Biochemist: The target is a GCN5-related N-acetyltransferase from Rhizobium: MNEPRFPNDEGEAAWMVVQVSADEHWNAYHDIRRAVLFEARGLIGYDANHPDDRRDGHFPLLLLLENTPVGAARLDLMDDAAAWVRTVAIRAECQGKGYGRLLMAGLEKFASRHGVKRLVCGARRRRILRGARMDRR

The starting nanobody, numbered sequentially: QVQLVESGGGLVQPGGSLRLSCAASGFTLSSYNTYWVRQAPGKGPEWLSHMSSYKGTTKYTDSVKGRFTISRDNAKNTLYLQMNSLKPDDTAVYYCVAIDHYDPEDQYWGQGTQVTVSS

The predicted pose of the binder on its target:
Amino acid sequence: MNEPRFPNDEGEAAWMVVQVSADEHWNAYHDIRRAVLFEARGLIGYDANHPDDRRDGHFPLLLLLENTPVGAARLDLMDDAAAWVRTVAIRAECQGKGYGRLLMAGLEKFASRHGVKRLVCGARRRRILRGARMDRR
Amino acid sequence: QVQLVESGGGLVQPGGSLRLSCAASGFTLSSYNTYWVRQAPGKGPEWLSHMSSYKGTTKYTDSVKGRFTISRDNAKNTLYLQMNSLKPDDTAVYYCVAIDHYDPEDQYWGQGTQVTVSS
Repeated sequence: MNEPRFPNDEGEAAWMVVQVSADEHWNAYHDIRRAVLFEARGLIGYDANHPDDRRDGHFPLLLLLENTPVGAARLDLMDDAAAWVRTVAIRAECQGKGYGRLLMAGLEKFASRHGVKRLVCGARRRRILRGARMDRR
Repeated sequence: QVQLVESGGGLVQPGGSLRLSCAASGFTLSSYNTYWVRQAPGKGPEWLSHMSSYKGTTKYTDSVKGRFTISRDNAKNTLYLQMNSLKPDDTAVYYCVAIDHYDPEDQYWGQGTQVTVSS
């Protein structure tokens, strides 16, 4: 598997964005997403066995720093050479260090190699109206 | 248009039972993670129960485990909460919540149904 690698752009730690394929990569991908997107928000219900991660055109990705997984994202191919960047998650202890930007940079190179010309962020599908309360982040 | 509508609340004596229903329209309920959440006066929301989108795996918070049962009828596109052995502390507005399995900021809430447990 050929994944984007950017070891010398930073001049410090080697980093790369890889497509999730090995069992250890799957474990890290799910651990990061469960912790950051669900548990940190007080939500249960993360499903590591959901088939959506393995559908054709869906590419789970990891950001590795010195071979340590620190971030997770997914690229979903769309029509018209577009792709949807699904929610980026960075380990809590690694946040605020620009790693989200590194993950996006590697994701963009990955997308380009798959013929993608335009990235779409899927942030605004939500309609939340309720009686109790709703916190947005 | 997506909508969740709860029903089945009401007044019940301690030790009694109620069954809440949550009818979904505009989407397939089994494709979403679904939850029952309650909010009692003066307290924050409490996430009681969860049913996963893919396999229908269920989880419960300790305060209701063994007394409440979440279930889903896919043909009716409806989520249920069977509540047994009700206590005054179960008094709250009960909400049905559906959350996307991948992006939890994509979520829908019903309007809520009142449950009052009182002698």

Structural biologist: Every structure and binding outcome here is computed, not measured.

Biochemist: In the binder's CDR3, P104 rests against target L37, F38 and L43. Does the P104Q variant retain less predicted affinity than the starting design?

Structural biologist: Yes, far less, and no reliable pose emerges. Polar glutamine probably suits this hydrophobic patch poorly, and the loop loses proline's rigidity.

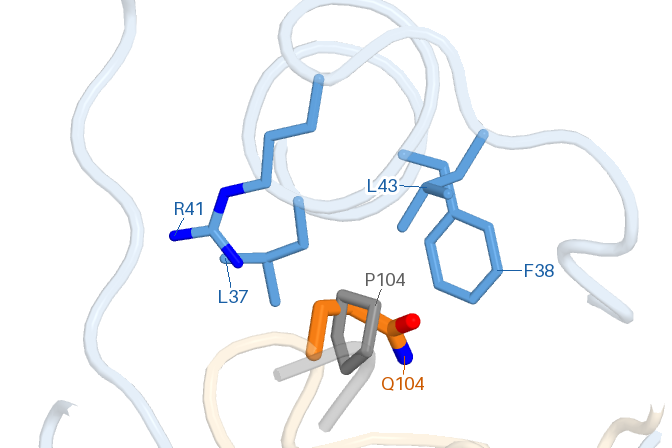
P104Q beside target L37, F38 and L43, with the old side chain gray, the new orange and the target blue. The close-ups each come from a single predicted structure, whose polar contacts are dashed; the text follows the consensus of the predictions, so the two can differ.

Biochemist: Next come S31D, H101Y and Y102F. In CDR1, S31 has no steady contact. In CDR3, H101 meets target H50 and D52, while Y102 lies against target R33, R74 and R86 and hydrogen-bonds to Y29 and R74's backbone. How does predicted affinity change?

Structural biologist: It probably stays about the same. The pose shifts, D31 remains free, and Y101 keeps histidine's partners. F102 loses both hydrogen bonds but keeps the arginines and bonds to R33's backbone, suggesting the hydroxyl is dispensable.

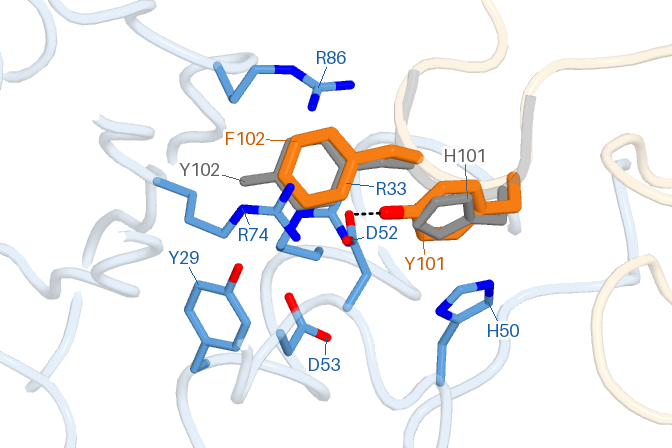
H101Y and Y102F near target R33, H50, D52, R74 and R86.

Biochemist: CDR3's D100 forms a salt bridge with target R86. Does D100Y reduce predicted affinity?

Structural biologist: Yes, it seems to decrease. Tyrosine touches R86 and hydrogen-bonds to target D52 and R74, and binder D106 takes over the bridge. But the binder shifts, losing contacts with target L43 and G45, which may outweigh those gains.

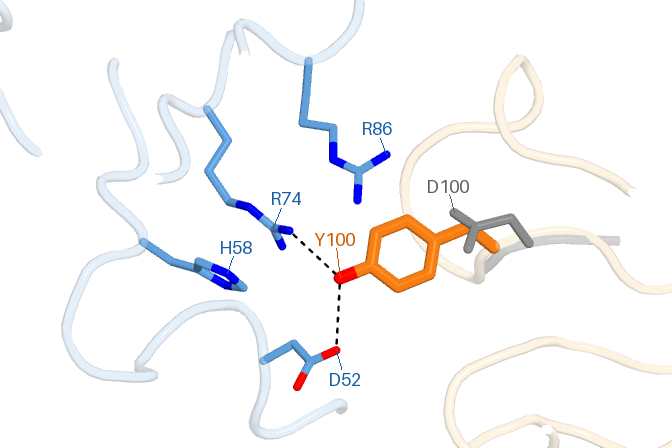
D100Y near target D52, R74 and R86.

Biochemist: CDR2's Y54 lies against target H50 and P51. Is Y54V predicted to bind more strongly or more weakly?

Structural biologist: More weakly. Valine keeps H50 but loses P51, probably because it lacks the ring's reach.

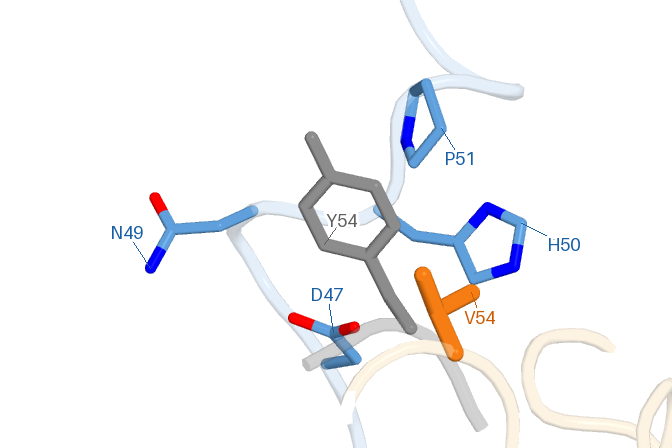
Y54V beside target H50 and P51.

Biochemist: CDR1's T34 has no steady target contact. Does T34N retain less predicted affinity?

Structural biologist: No, about the same. Asparagine makes no lasting contact either, so the starting design remains the best so far.

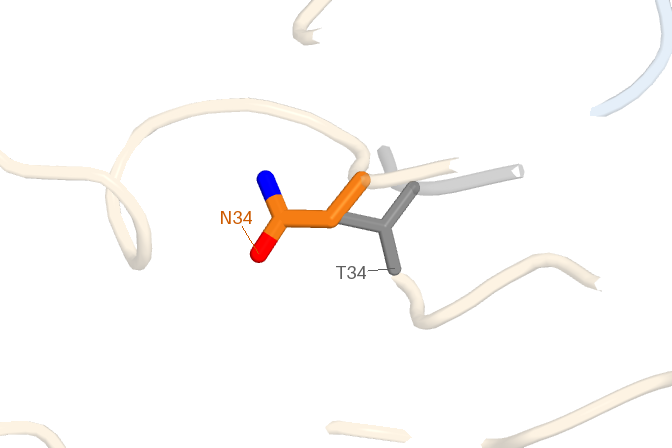
T34N, with no target residue near enough to draw.

Biochemist: Binder Y35 touches target I44 and hydrogen-bonds to its backbone, CDR3's I99 touches L43, and P104 covers the hydrophobic patch. What do Y35H, I99Y and P104D do to predicted affinity?

Structural biologist: They lower it sharply, leaving no dependable pose. Burying aspartate in that patch is a plausible cause, echoing P104Q, but the edits aren't separated.

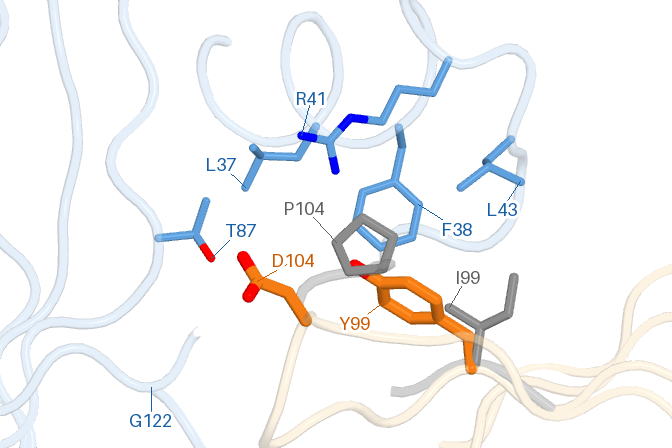
I99Y and P104D, overlaid on the earlier pose, near target L37, F38 and L43.

Biochemist: Now N33D, Y102F and Q107E. CDR1's N33 hydrogen-bonds to target G45's backbone, Y102 sits among the arginines, and CDR3's Q107 touches target R126. Do these reduce predicted affinity?

Structural biologist: No, it seems to increase, and all three carry forward in the new best design so far. In a shifted pose, D33 only grazes target F38 and G45. F102 contacts target H50, D52, R74 and R86 and bonds to R33's backbone. E107 replaces binder E105 in a salt bridge with target R41. Binder H101 leaves D52 for target F38, Y46 and D47. Acids plausibly suit this arginine-rich surface, but no single edit can be credited.

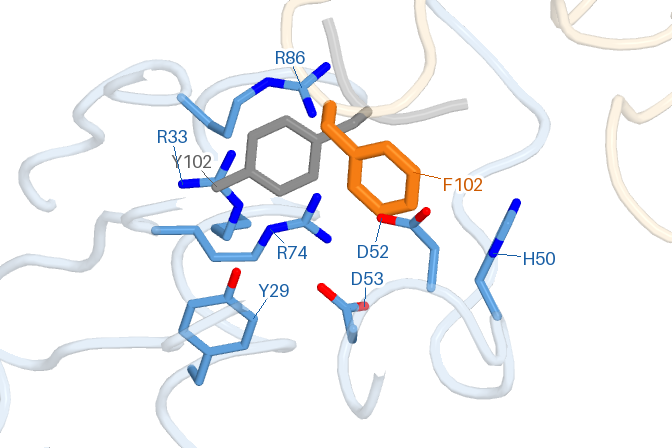
Y102F among target R33, H50, D52, R74 and R86.

Biochemist: H101 now nestles against target F38, Y46, D47 and H50, bonding to D47's backbone. Is H101Y alone predicted to be stronger or weaker than the best design so far?

Structural biologist: Much weaker. Tyrosine keeps most of those contacts, but the binder moves and Y35 loses its bond to target I44. The larger ring was tolerated earlier, alongside other edits, so it may fit poorly in this particular arrangement.

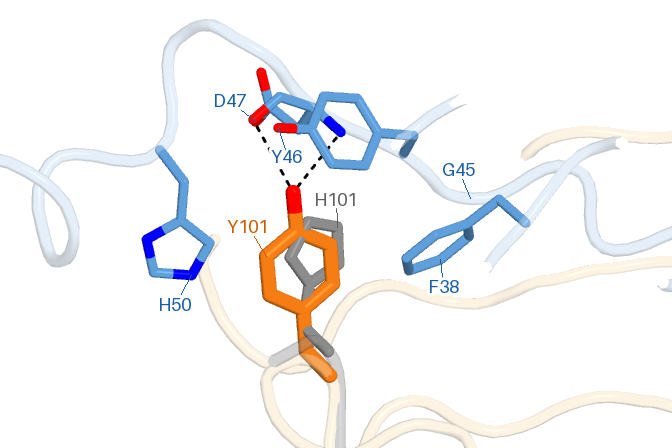
H101Y beside target F38, Y46, D47 and H50.

Biochemist: F102's ring touches target H50, D52, R74 and R86. Does F102T retain less predicted affinity?

Structural biologist: Yes, far less. Threonine keeps only R74 and the backbone bond to target R33, and the shifted binder loses contacts along target L43 to G45. A broad ring probably fills this site and lies against arginines as threonine cannot.

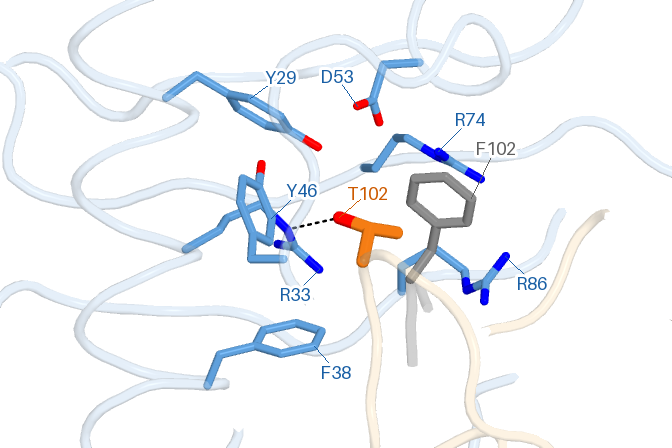
F102T near target R33, R74 and R86.

Biochemist: With H101 against target F38 and Y46, F102 against R74 and R86, and E107 paired with R41, how do H101P, F102D and E107Q change predicted affinity?

Structural biologist: They lower it greatly, and no convincing pose appears. Two rings' contacts and a salt bridge are at stake together, so the cause is unresolved.

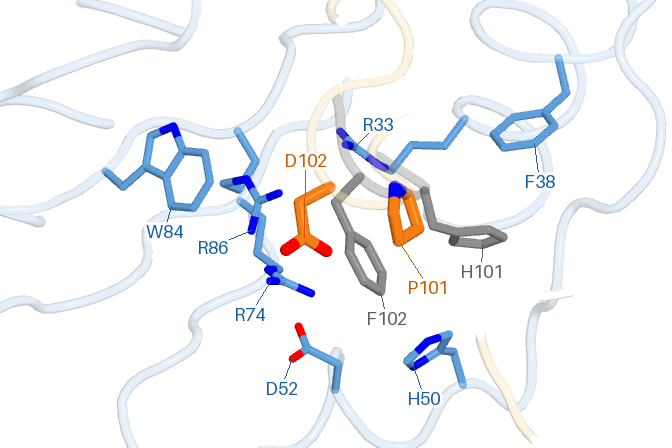
H101P and F102D, overlaid on the earlier pose, near target F38, H50, R74 and R86.

Biochemist: Binder D33 grazes target F38 and G45, F102 fills its site, and CDR3's E105 brushes target R41. Do D33E, F102I and E105R reduce predicted affinity?

Structural biologist: Yes, it seems to fall steeply. The pose shifts, E33 skims G45, isoleucine loses target H50, and R105 approaches target R126. Binder D103 also loses its salt bridge to R86. Charge repulsion and the missing ring may both contribute.

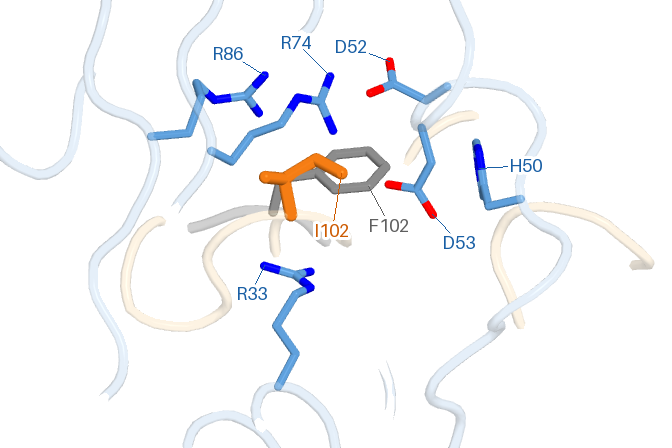
F102I near target H50, D52, R74 and R86.

Biochemist: CDR2's S53 hydrogen-bonds to target H50. In CDR3, D106 brushes target G122 and A123, and Y108 brushes R124. With S53G, D106E and Y108A, is predicted binding stronger or weaker?

Structural biologist: Neither; it is about equivalent, and the edits aren't kept. G53 and A108 make no steady contact, while the longer E106 bonds to the backbones of A123 and R124 and pairs with target R126. Gains and losses may cancel.

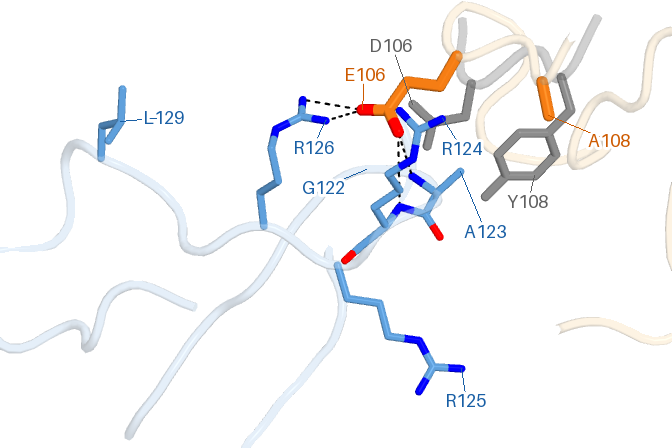
D106E and Y108A near target G122, A123, R124 and R126.

Biochemist: H101 bonds to target D47's backbone, E107 pairs with R41, and Y108 skims R124. Does a design with H101M, E107Y and Y108E retain less predicted affinity?

Structural biologist: Yes, less. In a shifted pose, methionine keeps target F38, Y46 and D47 but loses H50 and the hydrogen bond. Y107 merely grazes R41, and E108 finds no partner. The lost polar interactions could explain it.

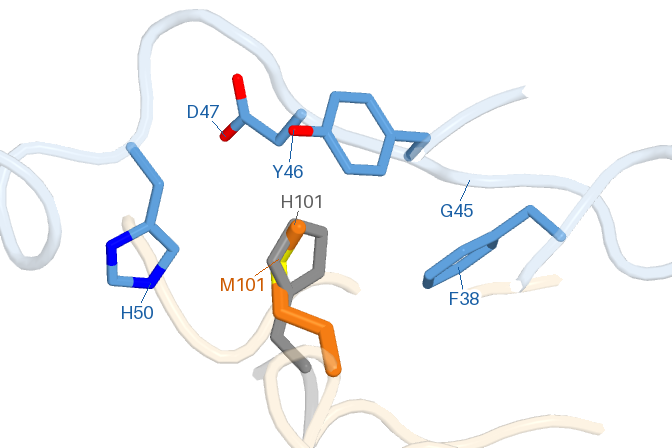
H101M beside target F38, Y46, D47 and H50.

Biochemist: CDR2's T57 has no steady target contact. How does T57S change predicted affinity?

Structural biologist: It probably leaves it unchanged. Serine also stays clear of the target, and the edit isn't kept.

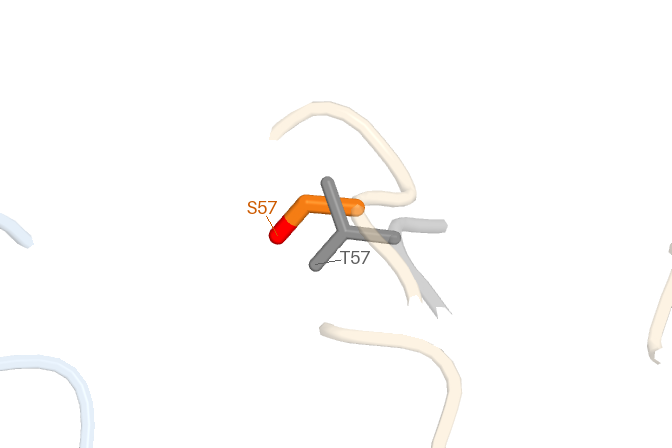
T57S, with no target residue near enough to draw.

Biochemist: F102 touches target R74 and R86, CDR3's D103 pairs with R86 and hydrogen-bonds to T87, and E107 pairs with R41. Do F102L, D103Y and E107D reduce predicted affinity?

Structural biologist: Yes, seemingly by a lot, with no trustworthy pose. Removing the ring, neutralizing one acid and shortening another could each contribute.

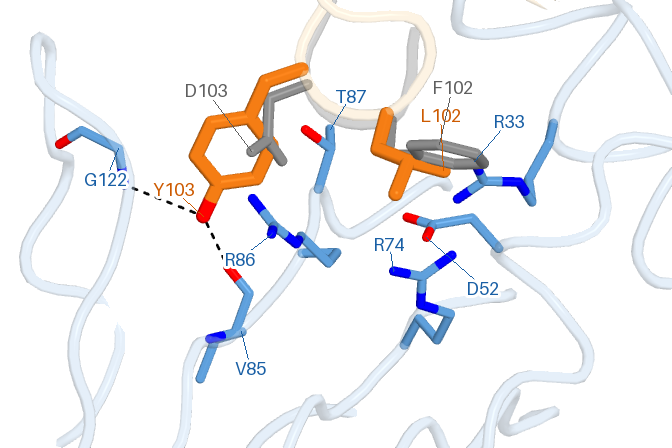
F102L and D103Y near target R74, R86 and T87.

Biochemist: Binder I99 rests against target L43. Is I99L predicted to be a stronger binder or a weaker one?

Structural biologist: A much stronger one, and it becomes the best design so far. The pose shifts, yet leucine only grazes L43, so the contacts don't explain the gain. Different branching might let CDR3 settle more favorably.

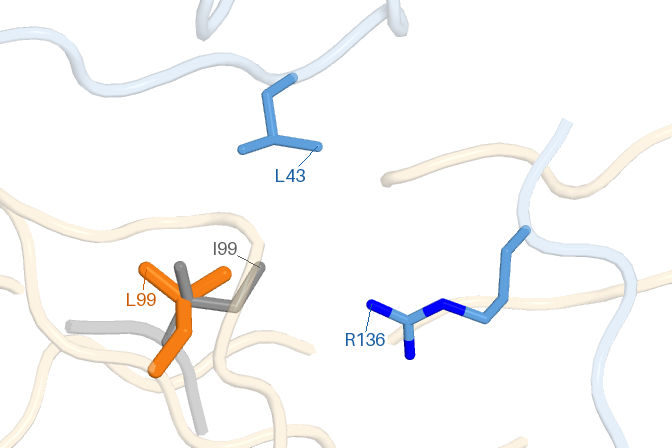
I99L near target L43 and R136.

Biochemist: Binder D33 now skims target G45, D106 skims G122 to R124, and Y108 has no steady contact. Does a design with D33Y, D106S and Y108I retain less predicted affinity?

Structural biologist: Yes, far less. S106 and I108 make no lasting contact. Y33 takes up target F38, Y46 and D47, while binder H101 loses F38 and its D47 bond, and D100 loses R86. Tyrosine may displace H101, though it isn't tested alone.

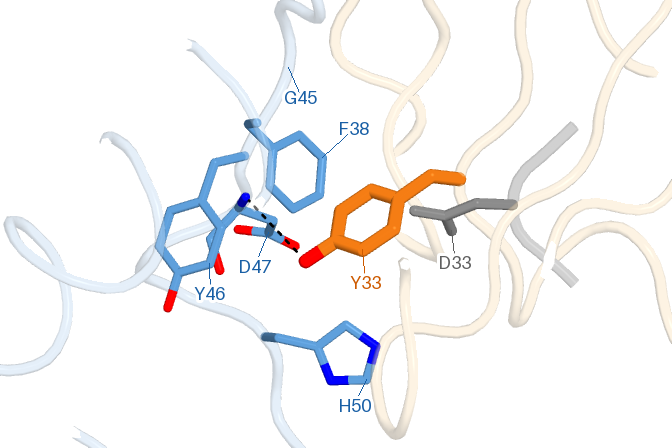
D33Y beside target F38, Y46 and D47.

Biochemist: Which design is best overall?

Structural biologist: The one carrying N33D, I99L, Y102F and Q107E, predicted to bind far better than the start: QVQLVESGGGLVQPGGSLRLSCAASGFTLSSYDTYWVRQAPGKGPEWLSHMSSYKGTTKYTDSVKGRFTISRDNAKNTLYLQMNSLKPDDTAVYYCVALDHFDPEDEYWGQGTQVTVSS

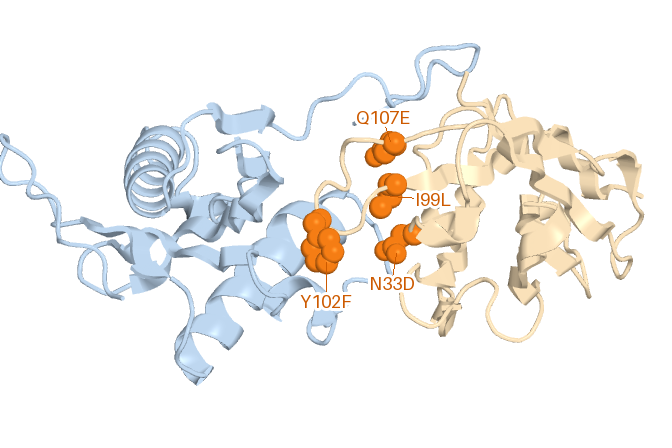
The final complex, target pale blue and binder pale orange, with changed side chains as orange spheres.

Biochemist: What does this target want from a binder?

Structural biologist: The predictions favor an interface led by CDR3: leucine at 99, histidine at 101 against target F38 and Y46, an aromatic ring at 102 beside R74, and proline at 104 on L37 and F38. Acids at binder 100 and 103 pair with target R86, and one at 107 with R41. Binder Y35, W47 and H50 hold the target's G42 to G45 loop, while Y54 spans target H50 and P51.

They disfavor polar residues at 104, small ones at 54 or 102, and tyrosine at 100 or, in the later pose, 101. Evidence against bulk at 33 or positive charge at 105 is less certain, coming only from combined edits.